Engineer: The target is a carrier domain-containing protein from Paenibacillaceae: MKMEKIQELKQFIVQVCTEKMNMDAPGEIDETAAVEAAYNLDSISMFELIVNLEEKYGLKVPDADIEKIGKMNVAELCAYLTGQTVGHE

The starting nanobody, numbered sequentially along its chain, is: QWQLVESGGGLVQAGGSLRLSCTASGFPVSIGVMGWYRQTAGNEREWVALIASNGRIIYADSVKGRFTISRDNAKNTVYLQMNSLKPEDTAVYYCTAGASRPGGPRETYWGQGTPVTVSS

The two are predicted to dock like this:
């Protein structure tokens, strides 16, 4: 189900924040909020997260989408990452 | 201890070019995400160009095709080459880095800023 993929994404975001960026990350978030707001990410840490998402999901986020990613909530981001198994250019 | 020092700002006519430099002290420029923000009067700082530790680069739409970020690890310096400058590029430009000390929390470091004025 889509909920399992959303939970997997949330767990990965927490892992990247804590293990790669040495940041605290909330276990529970407002899932209707933008990901950058929900996880207290600035543009720098959000970009670092995007680089890790590209690696995990085997895709490259087009430059035009970089600013949009942080504005997505977790469900929208999950749909974006799992619905794009073919890279954009 | 950890410091970022910008240089290269100034006054330039529209259509001109400037190269900003940001030299890091106390840490290598390759350790985390580095980049450039800018701030106009009365507004928040906005990102301009970022480079990740793996070399992934992004630009804000407003500067894409005109600005180039690069990193020179030997000089411990990050550059912003700004071409085809426009009056709306007038701002204070800040170098920034997101990194963590060994065993420490992630922090965001900022330089003092270097003013850029683009006259019409």
């Amino acid at each position: 189900m889509k909920m399992e993929k959303i939970q997997e994404l949330k767990q990965f975001i927490v892992q990247v924040c804590t293990e790669k960026m040495n940041m605290d990350a909330p276990g529970e978030i407002d899932e209707t909020a933008a990901v950058e707001a929900a996880y207290n990410l600035d543009s720098i840490s959000m970009f670092e997260l995007i680089v890790n998402l590209e690696e995990k999901y085997g895709l490259k986020v087009p430059d035009a989408d970089i600013e949009k990613i942080g504005k997505m909530n977790v469900a929208e981001l999950c749909a974006y990452l799992t619905g794009q198994t073919v890279g954009h250019e | 201890q950890w410091q970022l020092v910008e240089s290269g700002g100034g006054l330039v006519q529209a259509g001109g070019s400037l190269r900003l430099s940001c030299t890091a002290s106390g840490f290598p420029v390759s350790i985390g995400v580095m980049g450039w923000y800018r701030q106009t009067a009365g507004n928040e700082r906005e990102w301009v160009a970022l480079i990740a530790s793996n070399g992934r680069i992004i630009y804000a739409d407003s500067v894409k095709g005109r600005f180039t970020i690069s990193r020179d690890n030997a000089k411990n310096t990050v550059y912003l080459q700004m071409n085809s400058l426009k009056p709306e590029d007038t701002a204070v430009y800040y170098c920034t880095a997101g990194a963590s000390r060994p065993g420490g929390p992630r922090e965001t470091y900022w330089g003092q800023g270097t003013p850029v004025t683009v006259s019409s």

Analyst: Every structure and binding effect here is computed, not measured.

Engineer: With lysine in place of the binder's Arg106, is it a weaker or stronger partner for the target?

Analyst: Stronger, by prediction, so this becomes the current lead. In CDR3, arginine lies against target Met21, Met23 and Ser45 and forms a salt bridge with Glu48. Lysine keeps Met23 but otherwise turns to target Asn22, for a hydrogen bond, and Asp24. Since the charge is unchanged, the slimmer tip may simply fit better.

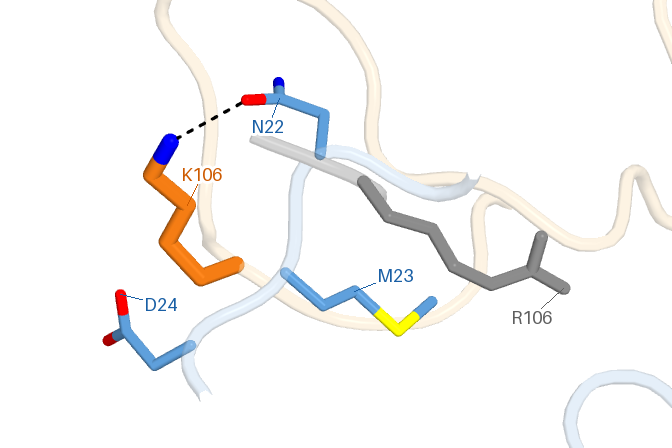
Lysine (orange) in place of Arg106 (gray), with target Asn22, Met23 and Asp24 in blue and the old binder laid onto the new pose. The close-ups each come from a single predicted structure, whose polar contacts are dashed; the text follows the consensus of the predictions, so the two can differ.

Engineer: Judge glutamine in place of Ser100: does binding drop?

Analyst: Yes, predicted binding drops. Serine's side chain hydrogen-bonds to target Asn22, whereas glutamine bonds only through its backbone and rests on target Met23. Binder Lys106 also loses its bond to Asn22, suggesting a disturbed polar network.

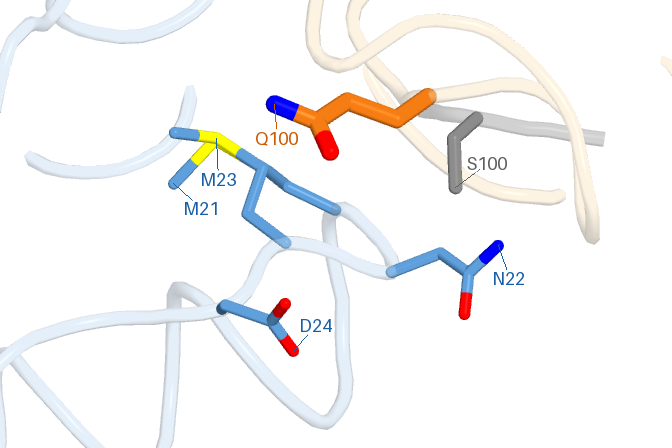
Glutamine in place of Ser100, with target Met21, Asn22, Met23 and Asp24.

Engineer: Would alanine in place of Ile58, tyrosine in place of Gly98 and lysine in place of Glu107 bind better or worse than the current lead?

Analyst: Better, as modelled, and all three carry forward. Where glycine hardly reaches the target, tyrosine lies against its Met21, Ile44, Ser45 and Glu48, plausibly filling a gap. Alanine keeps target Phe47 but gives up Ile66, and the new lysine makes no lasting contact. The pose also shifts, so no single change can take the credit.

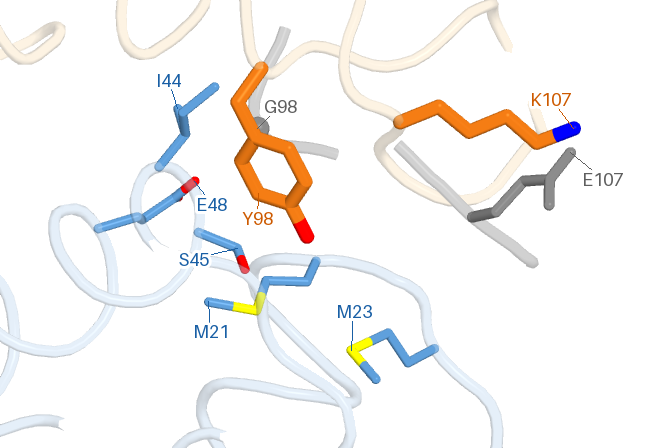
Tyrosine in place of Gly98 and lysine in place of Glu107, with target Met21, Ile44, Ser45 and Glu48.

Engineer: Do arginine in place of Asn54, arginine in place of Lys106 and methionine in place of Thr108 make a weaker binder?

Analyst: Yes, far weaker in the prediction. Position 54 trades a hydrogen bond for a salt bridge with target Glu55. In the shifted pose, however, Lys106 pairs with target Glu48 and bonds backbone to backbone with Met21, and arginine loses that backbone link. Methionine, lacking a hydroxyl, drops threonine's bond to target Asp42. Either loss may contribute.

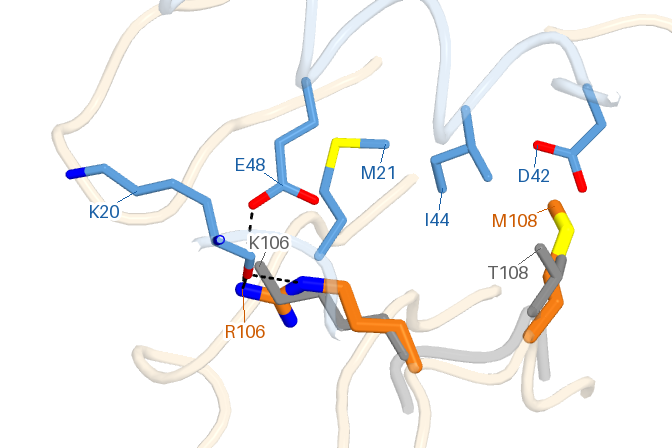
Arginine in place of Lys106 and methionine in place of Thr108, with target Met21, Asp42, Ile44 and Glu48.

Engineer: Compared with the current lead, does tyrosine in place of Arg56 improve binding?

Analyst: No, computed binding declines sharply. This CDR2 arginine lies along target Phe47, Val51 and Lys60, forms salt bridges with Glu54 and Asp63, and hydrogen-bonds to the Val61 backbone. A neutral ring cannot replace that charge pairing, though the variant cannot be placed reliably enough to read its contacts.

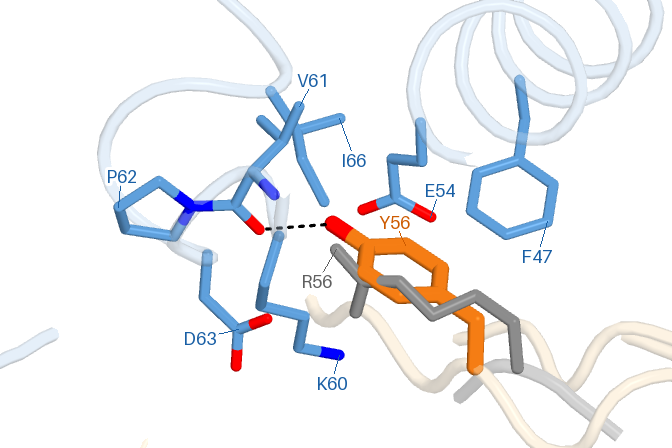
Tyrosine in place of Arg56, with target Phe47, Glu54, Lys60 and Asp63.

Engineer: Any binding benefit from isoleucine in place of Ala58?

Analyst: None, it is a predicted liability. Isoleucine reaches beyond target Phe47 to Asp63 and Ile66, but binder Thr96 leaves target Ile44 and binder Thr108 loses its bond to target Asp42. Extra bulk here may unseat the interface elsewhere.

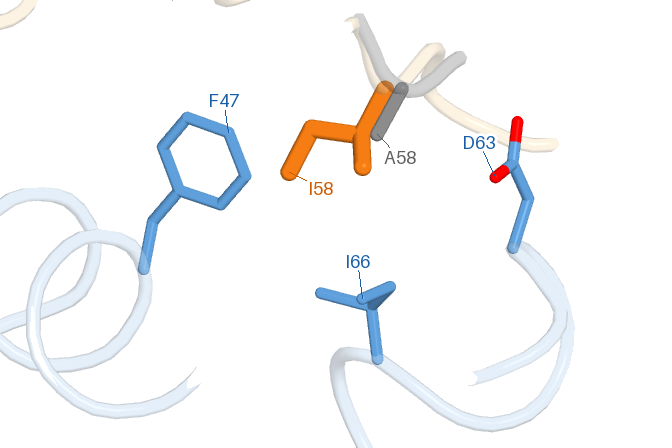
Isoleucine in place of Ala58, with target Phe47, Asp63 and Ile66.

Engineer: With phenylalanine in place of Leu50, histidine in place of Tyr98 and serine in place of Pro105, is the binder weaker or stronger?

Analyst: Weaker, the prediction suggests. Phenylalanine adds target Ser43 and Ile44 to its Phe47 contact, histidine hydrogen-bonds to target Glu48 where tyrosine rested against it, and serine stays peripheral. Binder Tyr37 loses its bond to target Ser43, perhaps through crowding, but the cause is not isolated.

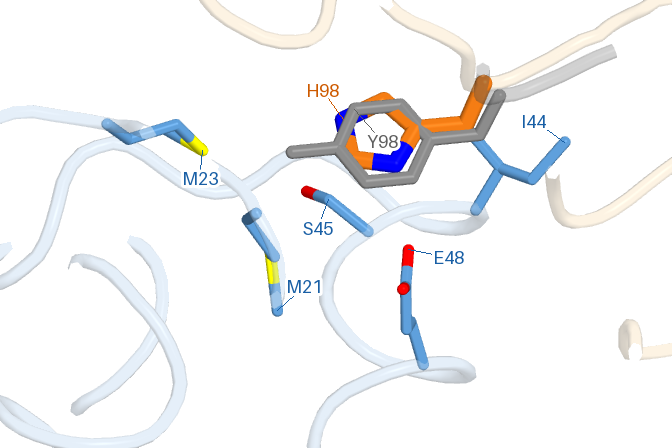
Histidine in place of Tyr98, with target Met21, Ile44, Ser45 and Glu48.

Engineer: Judge histidine in place of each of Val33, Tyr59 and Lys106: does binding drop?

Analyst: Yes, modelled binding drops steeply. Position 33 loses target Phe47, while 59 keeps its backbone bond to target Asp63. At 106, the shorter, mostly neutral histidine forfeits the salt bridge to target Glu48. Both lost packing and lost charge pairing could matter.

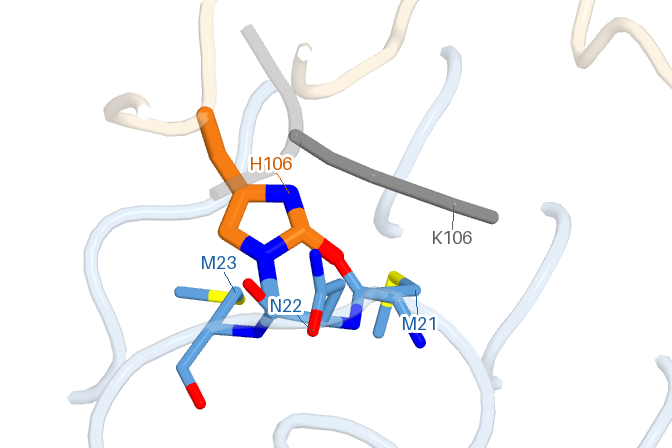
Histidine in place of Lys106, with target Met21, Asn22 and Met23 and the old binder laid onto the new pose.

Engineer: Would tyrosine in place of Asn54 bind better or worse?

Analyst: Neither; predicted binding is about the same, and the current lead stays. Asparagine's hydrogen bond to target Glu55 disappears and tyrosine finds no stable partner, so that bond seems dispensable.

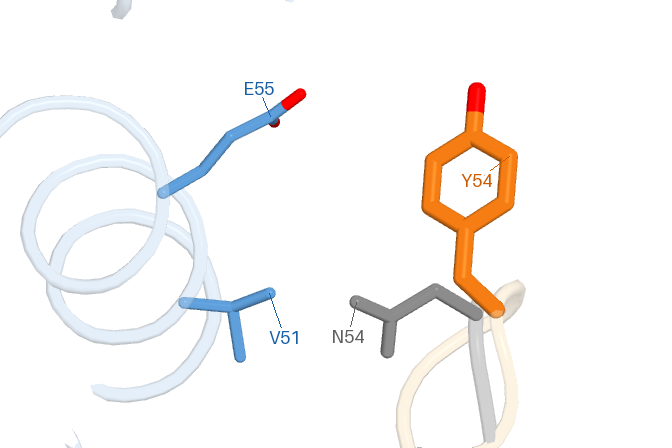
Tyrosine in place of Asn54, with target Val51 and Glu55.

Engineer: Does glutamine in place of Ser100, now on the current lead, make a weaker binder?

Analyst: No, a stronger one by prediction, and it is kept. Serine no longer has a persistent contact in this pose, while glutamine settles against target Asn22. The change that hurt earlier probably helps now because there are no serine hydrogen bonds to the target left to sacrifice.

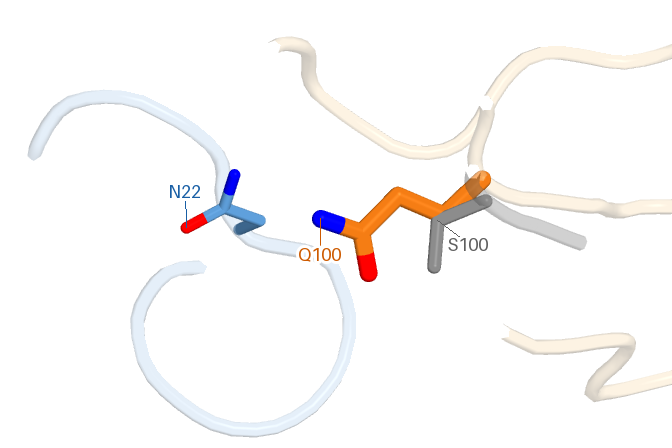
Glutamine in place of Ser100, with target Asn22.

Engineer: Against this new lead, is binding improved by asparagine in place of Leu50, leucine in place of Ile57 and arginine in place of Lys106?

Analyst: No, it is expected to decline greatly. In the current lead, Leu50 rests on target Phe47, Ile57 only grazes the target, and Lys106 pairs with target Glu48. Polar asparagine may suit that aromatic ring poorly, but without a dependable pose, contacts cannot explain the result.

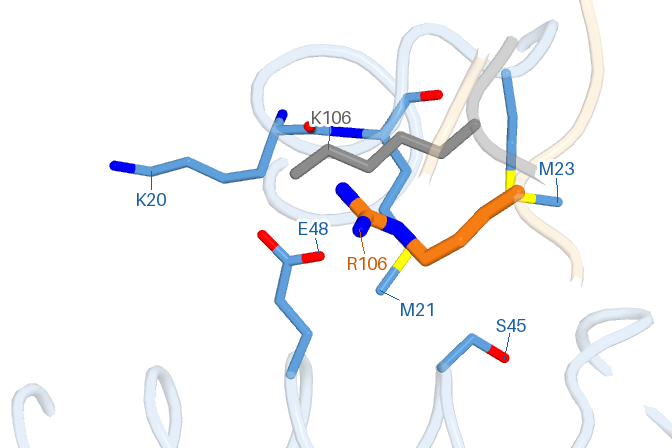
Arginine in place of Lys106, laid onto the earlier design's pose, with target Lys20, Met21 and Glu48.

Engineer: Any benefit from glycine in place of Arg56, tryptophan in place of Ile57 and serine in place of Tyr59?

Analyst: None, they are a large computed liability. Tryptophan only brushes the target, and serine preserves the backbone bond to target Asp63. Glycine removes arginine's salt bridges and nearly all its packing, which makes it the likeliest cause.

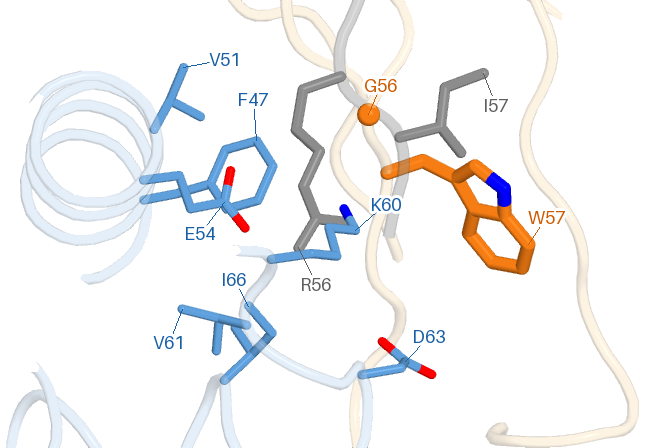
Glycine in place of Arg56 and tryptophan in place of Ile57, with target Phe47, Glu54 and Asp63.

Engineer: Is the variant with glycine in place of Tyr98 and arginine in place of both Gln100 and Lys106 a weaker or stronger partner?

Analyst: Much weaker, as predicted. Glycine gives up the ring's contact with target Met21 and Ser45. Binder Arg100 still touches target Asn22, and binder Arg106 still pairs with target Glu48 but loses the bonds to the Lys20 and Met21 backbones. Their separate effects cannot be read here.

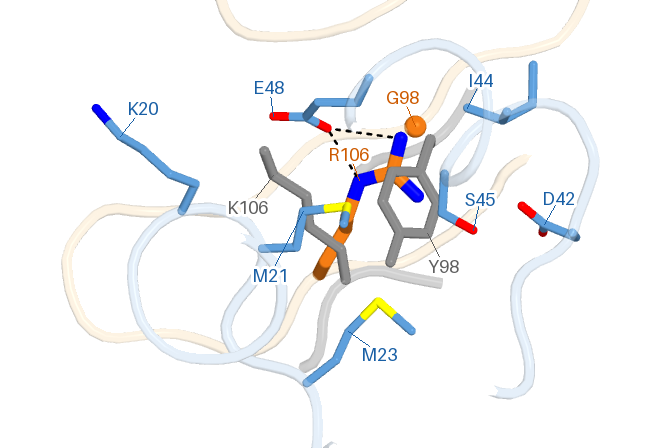
Glycine in place of Tyr98 and arginine in place of Lys106, with target Lys20, Met21, Ser45 and Glu48.

Engineer: Judge arginine in place of Gln100 alone: does binding drop?

Analyst: Yes, predicted binding falls a long way. Both side chains lie against target Asn22, so the local contact does not explain it. The harm may be indirect: amid other rearrangements, binder Tyr37 leaves target Ile44 and binder Ala52 leaves target Phe47.

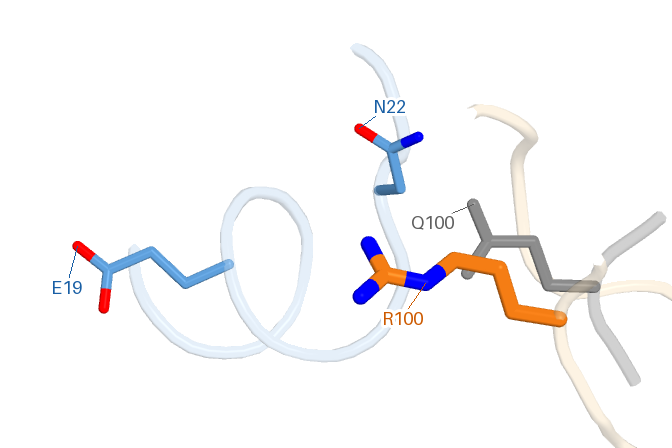
Arginine in place of Gln100, with target Glu19 and Asn22.

Engineer: Would serine in place of Asn54, with arginine in place of both Gln100 and Pro105, bind better or worse?

Analyst: Far worse than the current lead, as modelled. Position 54 stays marginal. At 105, proline's contact with target Met23 gives way to a salt bridge with Asp24, while binder Lys106 loses its backbone bond to target Met21. The new charge pair does not rescue a design carrying Arg100.

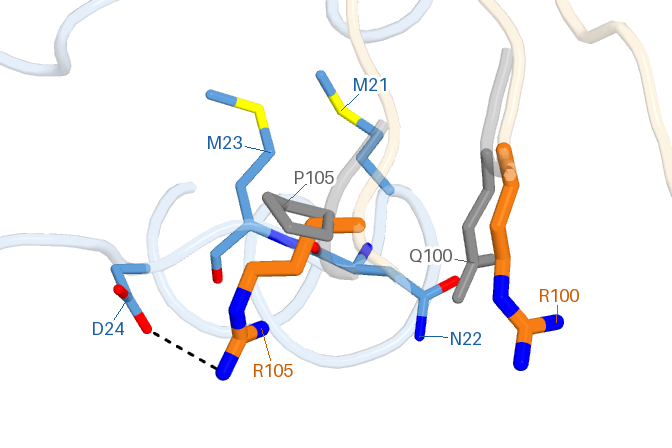
Arginine in place of Gln100 and Pro105, with target Met21, Asn22, Met23 and Asp24.

Engineer: Does arginine in place of Tyr98 make a weaker binder?

Analyst: Yes, it is computed to be much weaker. Arginine gains a salt bridge with target Glu48 but loses Met21, and binder Lys106 no longer lies snugly against that glutamate. An aromatic ring seems more useful here than another positive charge beside an acid that already has a partner.

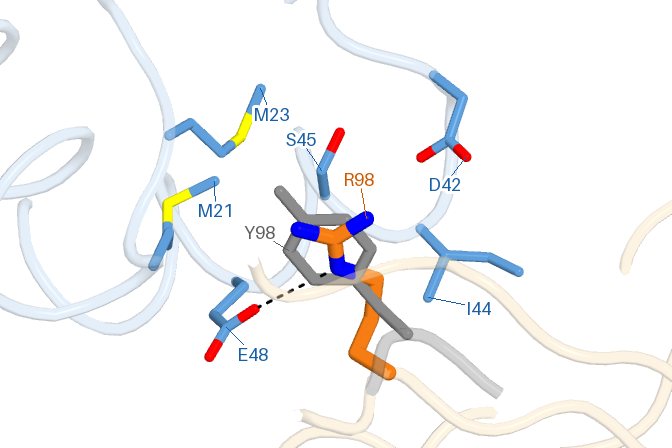
Arginine in place of Tyr98, with target Met21, Ile44, Ser45 and Glu48.

Engineer: Compared with the current lead, does asparagine in place of Arg56 improve binding?

Analyst: No, expected binding declines severely. Arginine's whole network shrinks to a hydrogen bond with target Glu54. Asparagine is uncharged and probably too short to reach target Asp63 as well.

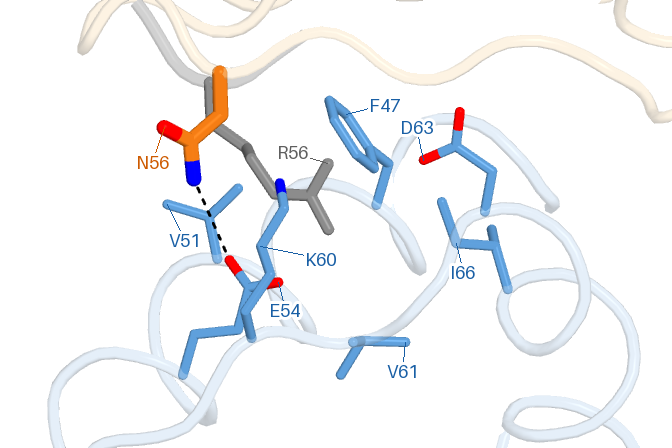
Asparagine in place of Arg56, with target Phe47, Glu54 and Asp63.

Engineer: Any benefit from glutamate in place of Arg56?

Analyst: None, it is a predicted liability, though milder than the other replacements here. Glutamate loses arginine's salt bridges and puts negative charge near target Glu54. It still touches target Val51 and pairs with Lys60, whose charge opposed arginine's approach, and this may soften the loss.

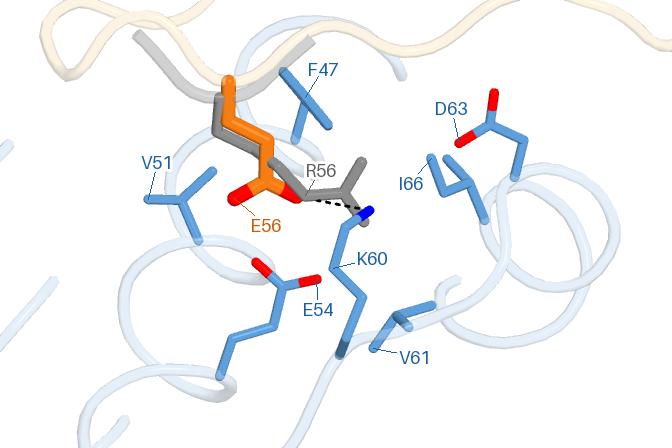
Glutamate in place of Arg56, with target Val51, Glu54, Lys60 and Asp63.

Engineer: With threonine in place of Ile57, isoleucine in place of Ala58 and arginine in place of Gln100, is the binder weaker or stronger?

Analyst: Far weaker, the prediction indicates. Threonine scarcely meets the target, isoleucine adds target Ile66, and arginine bonds to target Asn22 and Asp24. Yet binder Tyr37 loses target Ser43 and Ile44, and binder Tyr59 its bond to target Asp63. The changes at 58 and 100 each hurt alone, so both probably contribute.

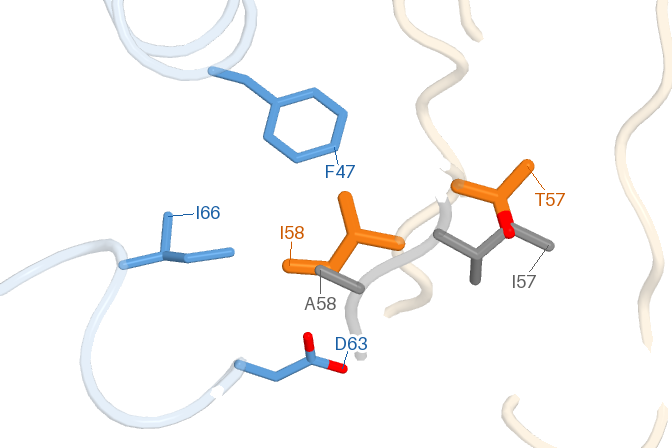
Threonine in place of Ile57 and isoleucine in place of Ala58, with target Phe47, Asp63 and Ile66.

Engineer: Which design is best overall?

Analyst: The one carrying Ala58, Tyr98, Gln100, Lys106 and Lys107, predicted to bind far better than the start: QWQLVESGGGLVQAGGSLRLSCTASGFPVSIGVMGWYRQTAGNEREWVALIASNGRIAYADSVKGRFTISRDNAKNTVYLQMNSLKPEDTAVYYCTAYAQRPGGPKKTYWGQGTPVTVSS

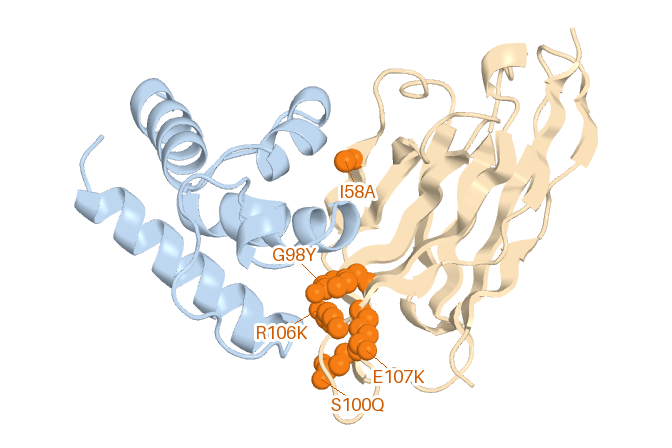
The final complex, with the target pale blue, the binder pale orange and side chains that differ from the start as orange spheres.

Engineer: What does this target want from a binder?

Analyst: The predictions favor covering its helical Ile44 and Phe47 and making polar links around them. Binder Val33, Leu50, Ala52 and Ala58 meet Phe47, with alanine preferred to isoleucine at 58. Binder Val33, Tyr37, Thr96, Thr108 and Trp110 surround Ile44, while Tyr37 and Thr108 also hydrogen-bond to target Ser43 and Asp42, respectively.

They favor a long, positive arginine at binder position 56, spanning target Glu54 and Asp63. In CDR3, they favor tyrosine at 98 against target Met21 and Ser45, lysine at 106 beside target Glu48 and, in this pose, neutral glutamine at 100 against target Asn22.

They disfavor replacing Arg56 or putting arginine at 98, 100 or 106. A new salt bridge or added bulk is no guarantee of better predicted binding, especially when existing contacts are lost elsewhere.